# Mutating a nanobody against a VRR-NUC domain protein

The target is a VRR-NUC domain-containing protein from Ruminococcus bromii.

Target sequence: MNKLKTMKSSESVEQQKLFAWAEIARMIPEYKGIELMYHIPNEGKRSNYTGGKMKKEGMKNGVSDVCLPLARGIYHGFYIEMKYGKNKLTDEQLLFLKGVKKQGYATAVCYTAEEAIRKLKLYFQLKEYQEATNGN

Starting nanobody, numbered sequentially along the chain: DVQLQESGGGLVQAGGSLRLSCAASGSLSSFDFVGWWRQAPGKEREFVARINRGGSTYLADSVKGRFTISIDSAENTLALQMNRLKPEDTAVYYCFALLFAPYWGQGTQVTVSS

The predicted pose of the binder on its target:
């Protein structure tokens, strides 16, 4: 049986809606570059063996669900954490988002595909990438 | 929950013209983009043209200068005027609308005979 068709997680459904939108958006000039957006596989069913191997291969708790490695404005890219319902950021998720934000990435926490798409729309309205000048 | 219905397809000789229409159950102005895609037999669906919310148009290189896309605000319909048709334009033409999800019409067949 295809588990995607029997999903109970609304987070996964919202993420699927986001990428369905992106498939059409990539053919529209205003969103050129959206085809670089990808899901970071950091969730799923695990056995003790599979979970241990993934950590040895560099899987990291708290990494956001979605990354757009397209630079715009002063940002190097855009990390999006997908949530659903009343779920809150874990400490690990918050730490990751703070870390990449400090490194010059845009970040967002989104509870619906619509919310994520609105943030991406704003991101694509930023000017062509300009490396930020800072004295540090 | 938006329904799109195409009309105006048919058979036409090369060099001829056709006008496709797309009626929408909701206001076309509510979408970020409305437009047309096409699919020839055995090929992937291909972008043709779109209008954005600000009224700006964009057409694929293969149809620039021959096709015109427009909205009839009074009738809430999207149109594709196709001139100087070529056999390569033979395809099923789909109306689409995009805001947070893509909506597709059922398609209308355009056949251009040589």
């Amino acid at each position: 049986m295809n588990k995607l068709k029997t999903m109970k997680s609304s987070e996964s459904v919202e993420q699927q809606k986001l990428f369905a939108w992106a498939e059409i958006a990539r053919m529209i000039p205003e969103y050129k570059g959206i085809e670089l957006m990808y899901h970071i596989p950091n969730e799923g069913k695990r056995s003790n063996y599979t979970g241990g191997k993934m950590k040895k291969e560099g899987m990291k708790n708290g990494v956001s669900d979605v990354c757009l490695p397209l630079a715009r404005g002063i940002y190097h890219g855009f990390y999006i954490e997908m949530k659903y319902g009343k779920n809150k950021l874990t400490d690990e998720q918050l730490l990751f988002l703070k870390g990449v934000k400090k490194q010059g990435y845009a970040t967002a926490v989104c509870y619906t595909a619509e919310e994520a798409i609105r943030k991406l729309k704003l991101y694509f309205q930023l000017k062509e990438y300009q490396e930020a000048t800072n004295g540090n | 929950d938006v329904q799109l219905q195409e009309s105006g397809g048919g058979l036409v000789q090369a060099g001829g013209s056709l006008r496709l229409s797309c009626a929408a159950s909701g206001s076309l102005s509510s979408f970020d983009f409305v437009g047309w895609w096409r699919q020839a037999p055995g090929k992937e669906r291909e972008f043709v043209a779109r209008i954005n919310r600000g009224g700006s148009t964009y057409l694929a290189d293969s149809v620039k200068g021959r096709f015109t896309i427009s909205i009839d605000s009074a009738e809430n319909t999207l149109a594709l005027q196709m001139n100087r048709l070529k056999p390569e334009d033979t395809a099923v033409y789909y109306c689409f609308a995009l805001l947070f999800a893509p909506y597709w019409g059922q398609g209308t067949q355009v056949t251009v005979s040589s």

All structures here, and all gains or losses in binding, are computed rather than measured.

## Design 1

Can I make the binder mutations F96->I/L99->I without losing predicted binding?

Result: No, binding likely drops sharply. In the starting binder's CDR3 loop, F96 grazes target I24 and I28, and L99 makes a backbone hydrogen bond to target W21. The variant cannot be placed reliably, so its contacts offer no explanation. The starting binder remains the baseline.

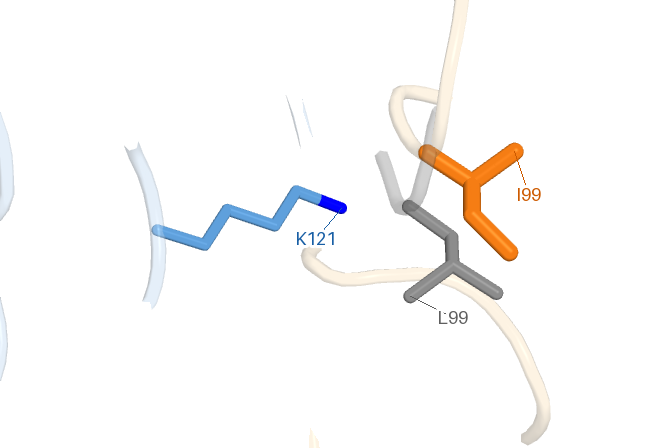
Binder L99->I with target K121, showing the old side chain in gray, the new one in orange and the target in blue. Here and below, any dashes link polar atoms that lie close in one sampled model; the discussion ignores those that don't recur across predictions.

## Design 2

Is the F100->Y/P102->A variant predicted to bind more strongly than the baseline?

Result: Yes, it is predicted to be stronger. In CDR3, Y100 keeps phenylalanine's packing against target E114, I117 and R118 and adds a hydrogen bond to R118, plausibly through its hydroxyl. Binder A102 meets target W21 as well as I24, which proline already touched, and binder L98 gains target A25 and Y31. Either mutation could be responsible, and both are carried forward.

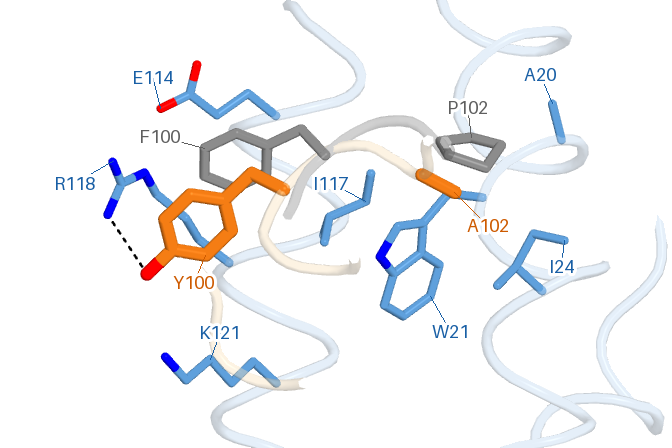
Binder F100->Y/P102->A with target W21, I24, E114, I117 and R118.

## Design 3

If I introduce D32->F/Y100->L, what happens to predicted binding?

Result: Predicted binding decreases greatly. Binder D32, in CDR1, forms a salt bridge with target K121, and binder Y100 hydrogen-bonds to target R118. Neither hydrophobic replacement can supply those polar interactions, which may be why no dependable complex emerges. The baseline stands.

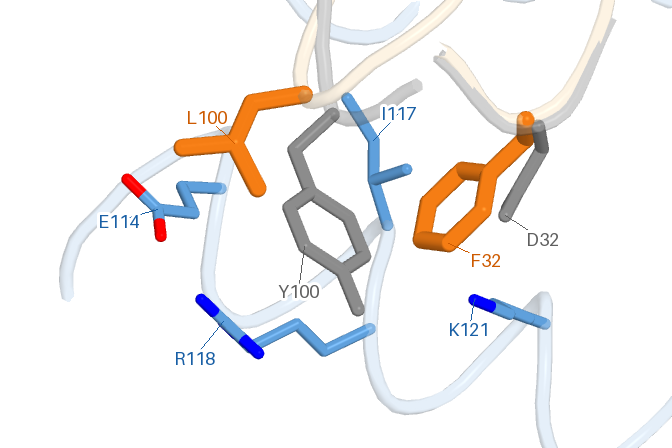
Binder D32->F/Y100->L laid onto the earlier pose, with target E114, I117, R118 and K121.

## Design 4

What impact does A101->G/A102->V have on computed binding strength?

Result: Computed strength falls steeply. In CDR3, A101 brushes target W21, and glycine brushes both W21 and I117. Binder V102 keeps alanine's packing on target I24 but loses W21, while framework F47 comes away from target P29. A branched valine may fit this loop poorly, or glycine may loosen it. Neither mutation is kept.

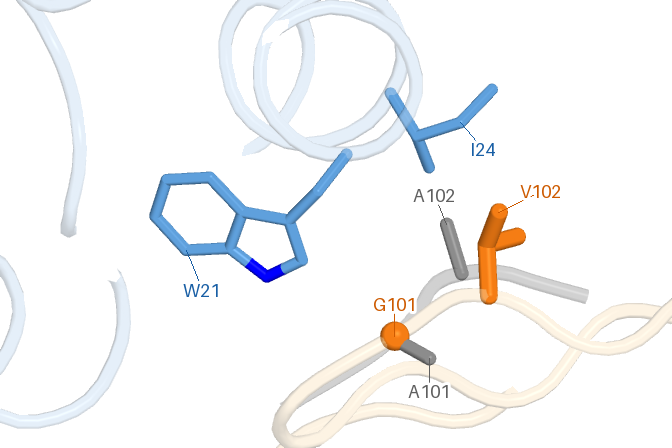
Binder A101->G/A102->V with target W21 and I24.

## Design 5

Is the nanobody expected to bind better with L98->G/L99->R?

Result: Yes, it is expected to bind better. Binder L98 packs against target W21, I24, A25 and Y31, whereas glycine only skims I24. Binder R99 exchanges the backbone hydrogen bond to target W21 for a salt bridge with target E114.

The binder shifts, bringing its D32 and F33 onto target W21, with D32 forming a hydrogen bond, while some packing on target M27, I28 and E30 is lost. Removing leucine may make room for CDR1 as arginine supplies a charge partner. Both mutations join the baseline.

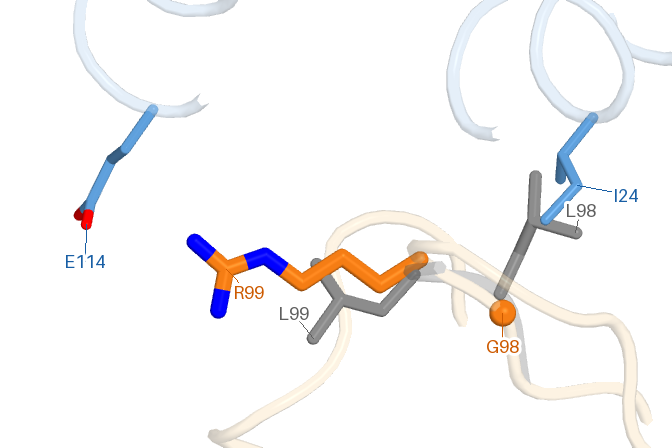
Binder L98->G/L99->R with target I24 and E114, the old binder laid onto the new pose.

## Design 6

Can I order R99->L/Y100->F and expect to keep binding?

Result: No, a large drop is predicted. In the baseline, binder R99 pairs with target E114, and binder Y100 now rests against target K17, W21 and I117. The variant has no trustworthy placement. Losing the charge, the hydroxyl or both could account for this, and the pair is discarded.

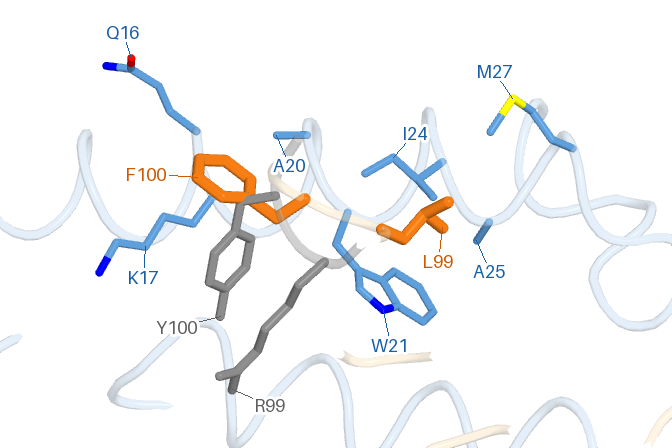
Binder R99->L/Y100->F laid onto the earlier pose, with target K17, A20, W21 and I24.

## Design 7

Is F33->R/Y100->F a stronger binder than the baseline in the predictions?

Result: No, it is predicted to be far weaker. Binder F33, in CDR1, covers target W21, I24, A25, I28 and Y31, a largely hydrophobic patch that probably suits arginine poorly. Binder position 100 also loses its hydroxyl, and the modelled complex is too uncertain to show new contacts. The baseline is unchanged.

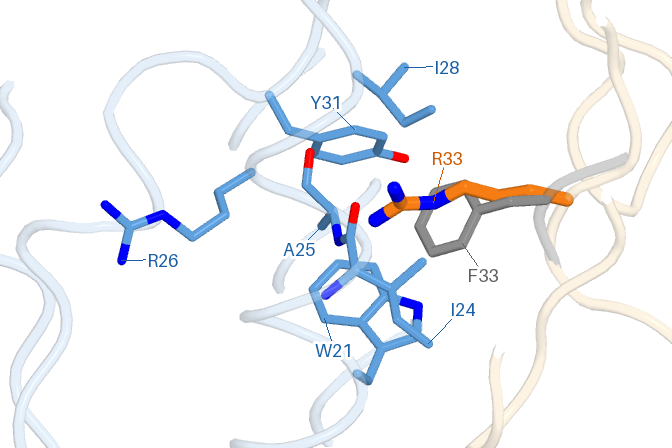
Binder F33->R laid onto the earlier pose, with target W21, I24, A25, I28 and Y31.

## Design 8

Suppose I introduce R50->L/R99->Y: what happens to modelled binding?

Result: Modelled binding decreases. Binder R50, in CDR2, and R99 form salt bridges with target E30 and E114, respectively. Their replacements instead lie against target I28 and W21. Binder A101 gains target N2, while binder F47 loses target I28. The new packing apparently does not repay two lost charge pairs, so the baseline stays.

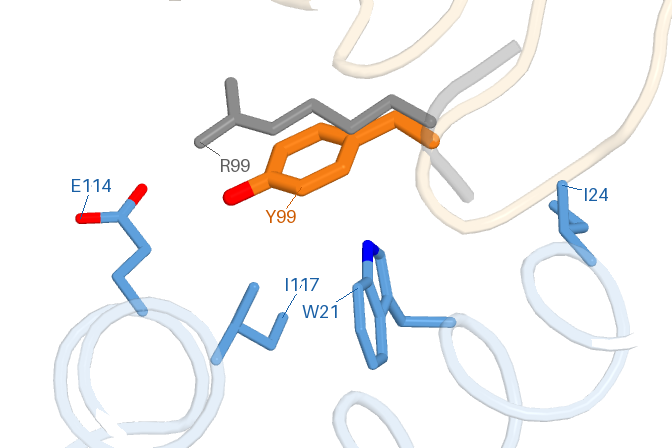
Binder R99->Y with target W21, I24, E114 and I117.

## Design 9

How does R50->I/G98->S affect predicted binding strength?

Result: Predicted strength decreases sharply. Binder I50 trades the salt bridge with target E30 for packing on I28. Binder S98 lightly touches target W21 and I24, where glycine touched only I24. The pose moves, rearranging contacts along target M27 to E30 and putting binder R53 near target K121. Both the lost bridge and this meeting of positive charges may hurt. Neither mutation is retained.

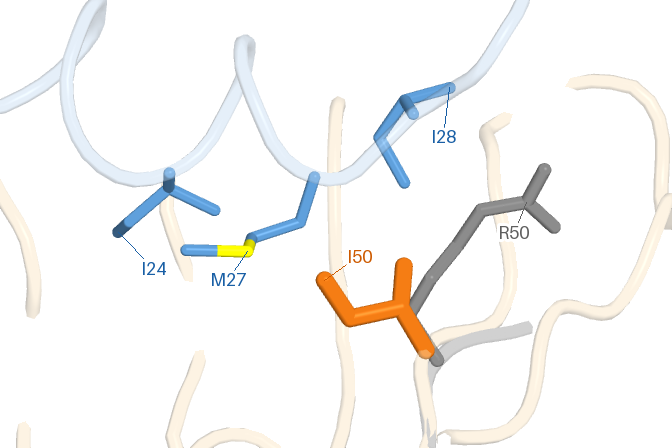
Binder R50->I with target I24, M27 and I28, the old binder laid onto the new pose.

## Design 10

Does the modelled nanobody bind better with L28->I/R99->G?

Result: No, it is predicted to bind much worse. Binder L28, in CDR1, has no consistent target contact, whereas binder R99 pairs with target E114. Losing that pair seems the likelier cause, although the variant yields no reliable structure to check. The baseline holds.

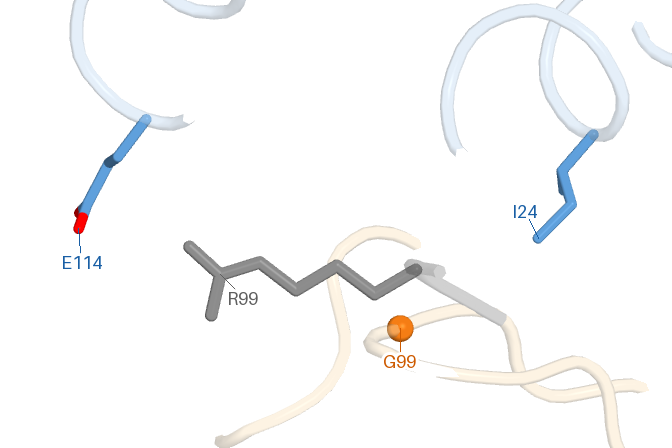
Binder R99->G laid onto the earlier pose, with target I24 and E114.

## Design 11

Can I order F33->W/Y58->R without a predicted loss of binding?

Result: Yes, binding is predicted to improve. Binder W33 contacts the same target residues as phenylalanine (W21, I24, A25, I28 and Y31), and its larger ring system may cover them more fully. In CDR2, R58 replaces tyrosine's packing on target P29 and E30 with a second salt bridge to E30. Together these seem to outweigh packing lost by binder D32, F47 and F96. Both mutations enter the baseline.

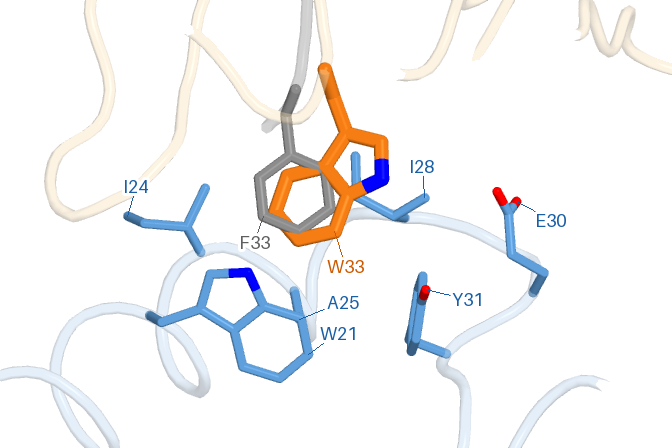
Binder F33->W with target W21, I24, A25, I28, E30 and Y31.

## Design 12

Is the W33->Y/G98->L variant computed to be stronger than the baseline?

Result: No, computed binding is much weaker. Binder L98 takes over target W21, I24 and A25 and also touches Y31, leaving binder Y33 on target I28, E30 and Y31. The pose shifts, breaking binder D32's hydrogen bond to target W21 and binder R58's bridge to target E30. This suggests that positions 33 and 98 compete for one patch. The pair is dropped.

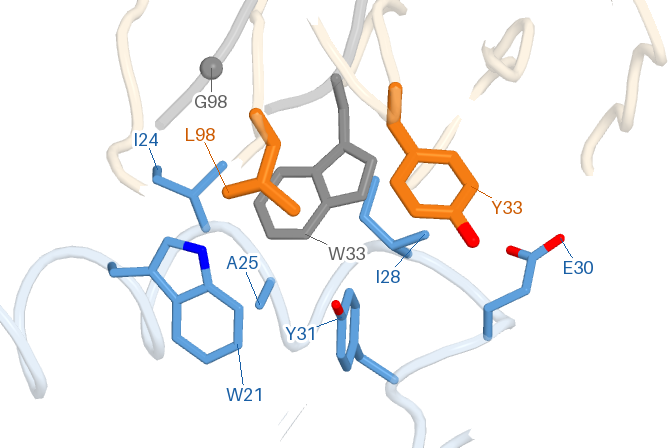
Binder W33->Y/G98->L with target W21, I24, A25, I28, E30 and Y31.

## Design 13

What is expected to happen to binding if I introduce F96->G/R99->K?

Result: Binding is expected to fall greatly. Binder K99 preserves the salt bridge with target E114, but G96 loses phenylalanine's contact with target M27. Binder W33 gains M27 while leaving target W21, A25 and Y31. The F96 ring may help organize the interface, though lysine could also be an imperfect substitute for arginine. The baseline remains.

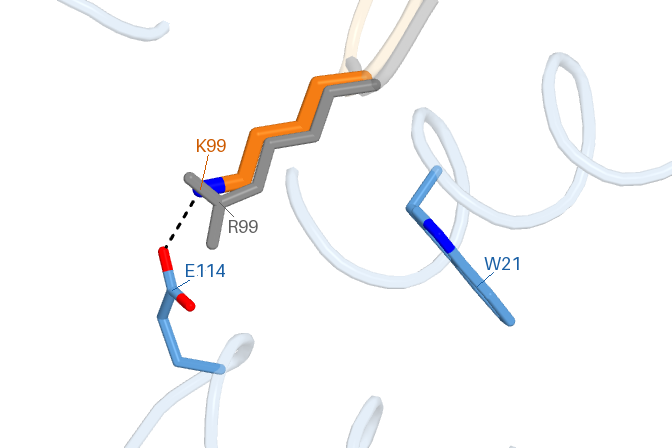
Binder R99->K with target W21 and E114.

## Design 14

What is the impact of W33->P/R58->N on modelled binding strength?

Result: Modelled strength drops substantially. Of tryptophan's broad patch, binder P33 reaches only target I24 and I28. Neutral N58 merely grazes target E30, where arginine made a salt bridge, and binder D32 loses its hydrogen bond to target W21. Reduced coverage and lost polar contacts probably both matter. Neither mutation is carried forward.

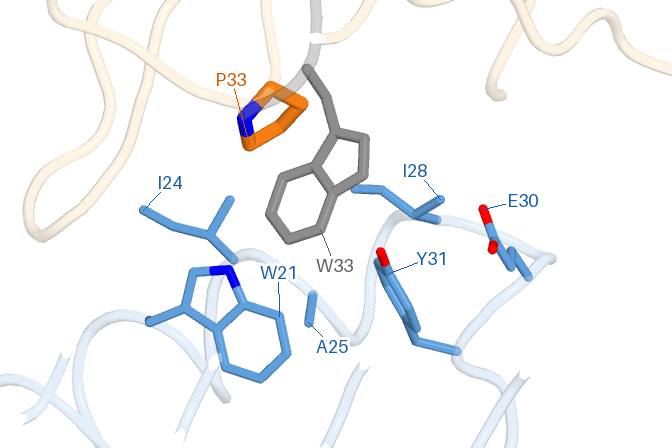
Binder W33->P with target W21, I24, A25, I28, E30 and Y31.

## Design 15

Is the nanobody predicted to bind better with W33->L/Y100->F?

Result: No, the prediction is far worse. Binder L33 retains only target I28, while binder F100 keeps tyrosine's contacts with target K17, W21 and I117. The shrunken footprint at position 33 looks the likelier cause, although the hydroxyl may count too. Extra packing by binder R58 and F96 does not rescue the design, and the baseline stands.

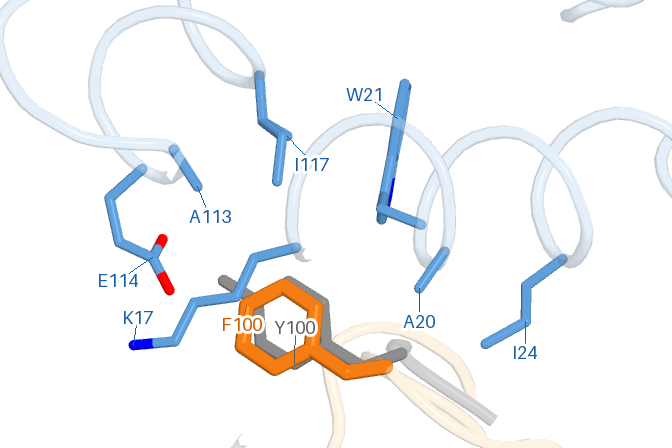
Binder Y100->F with target K17, W21, E114 and I117.

## Design 16

Can I order A101->M/A102->V and expect binding to hold?

Result: No, binding is predicted to drop sharply. Both CDR3 alanines only skim target I24. Larger side chains may crowd the loop, but without a dependable structure for the variant this is conjecture. The baseline is kept.

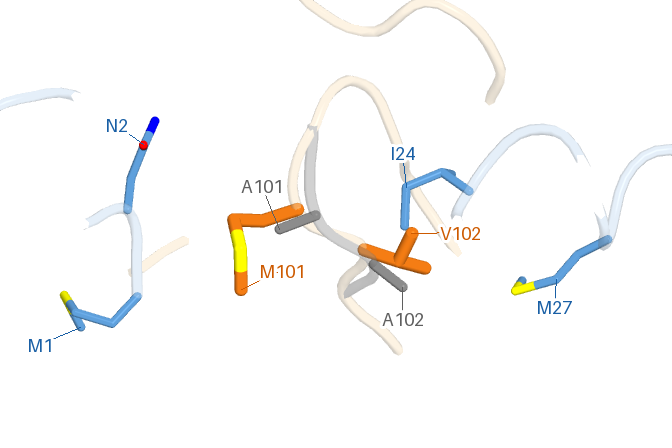
Binder A101->M/A102->V laid onto the earlier pose, with target M1, N2, I24 and M27.

## Which design comes out best?

Design 11 is predicted to bind far better than the starting nanobody, with a confidently modelled interface. It carries F33->W/Y58->R/L98->G/L99->R/F100->Y/P102->A.

Final sequence: DVQLQESGGGLVQAGGSLRLSCAASGSLSSFDWVGWWRQAPGKEREFVARINRGGSTRLADSVKGRFTISIDSAENTLALQMNRLKPEDTAVYYCFAGRYAAYWGQGTQVTVSS

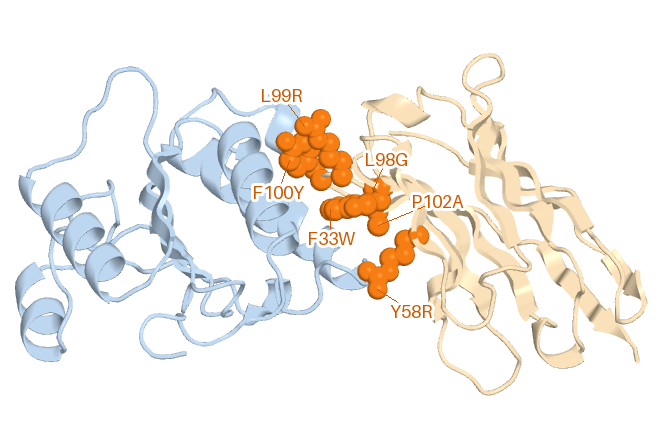
The whole final complex, with the target pale blue, the binder pale orange and side chains that differ from the start as orange spheres.

## What does this target want from a binder?

The predictions favor a covered hydrophobic center with matched charges around it. Because every mutation came in a pair, preferences at single positions are inferences.

At the center, they favor a large aromatic at binder position 33, especially tryptophan, spanning target W21, I24, A25, I28 and Y31, with binder G98 leaving it room. Binder Y100 covers target K17, W21 and I117. Binder W37, F96 and W104 surround target M27, and binder F47 meets target P29.

Around that center, they favor binder arginines at 50 and 58 for target E30, another at 99 for target E114, and aspartate at 32 for target K121 and a hydrogen bond to target W21.

The predictions disfavor removing those charges, replacing W33 with something smaller, stripping the ring from F96 or the hydroxyl from Y100, and enlarging the binder's G98 or A102. Added hydrophobic contact does not appear to make up for a lost salt bridge on this surface.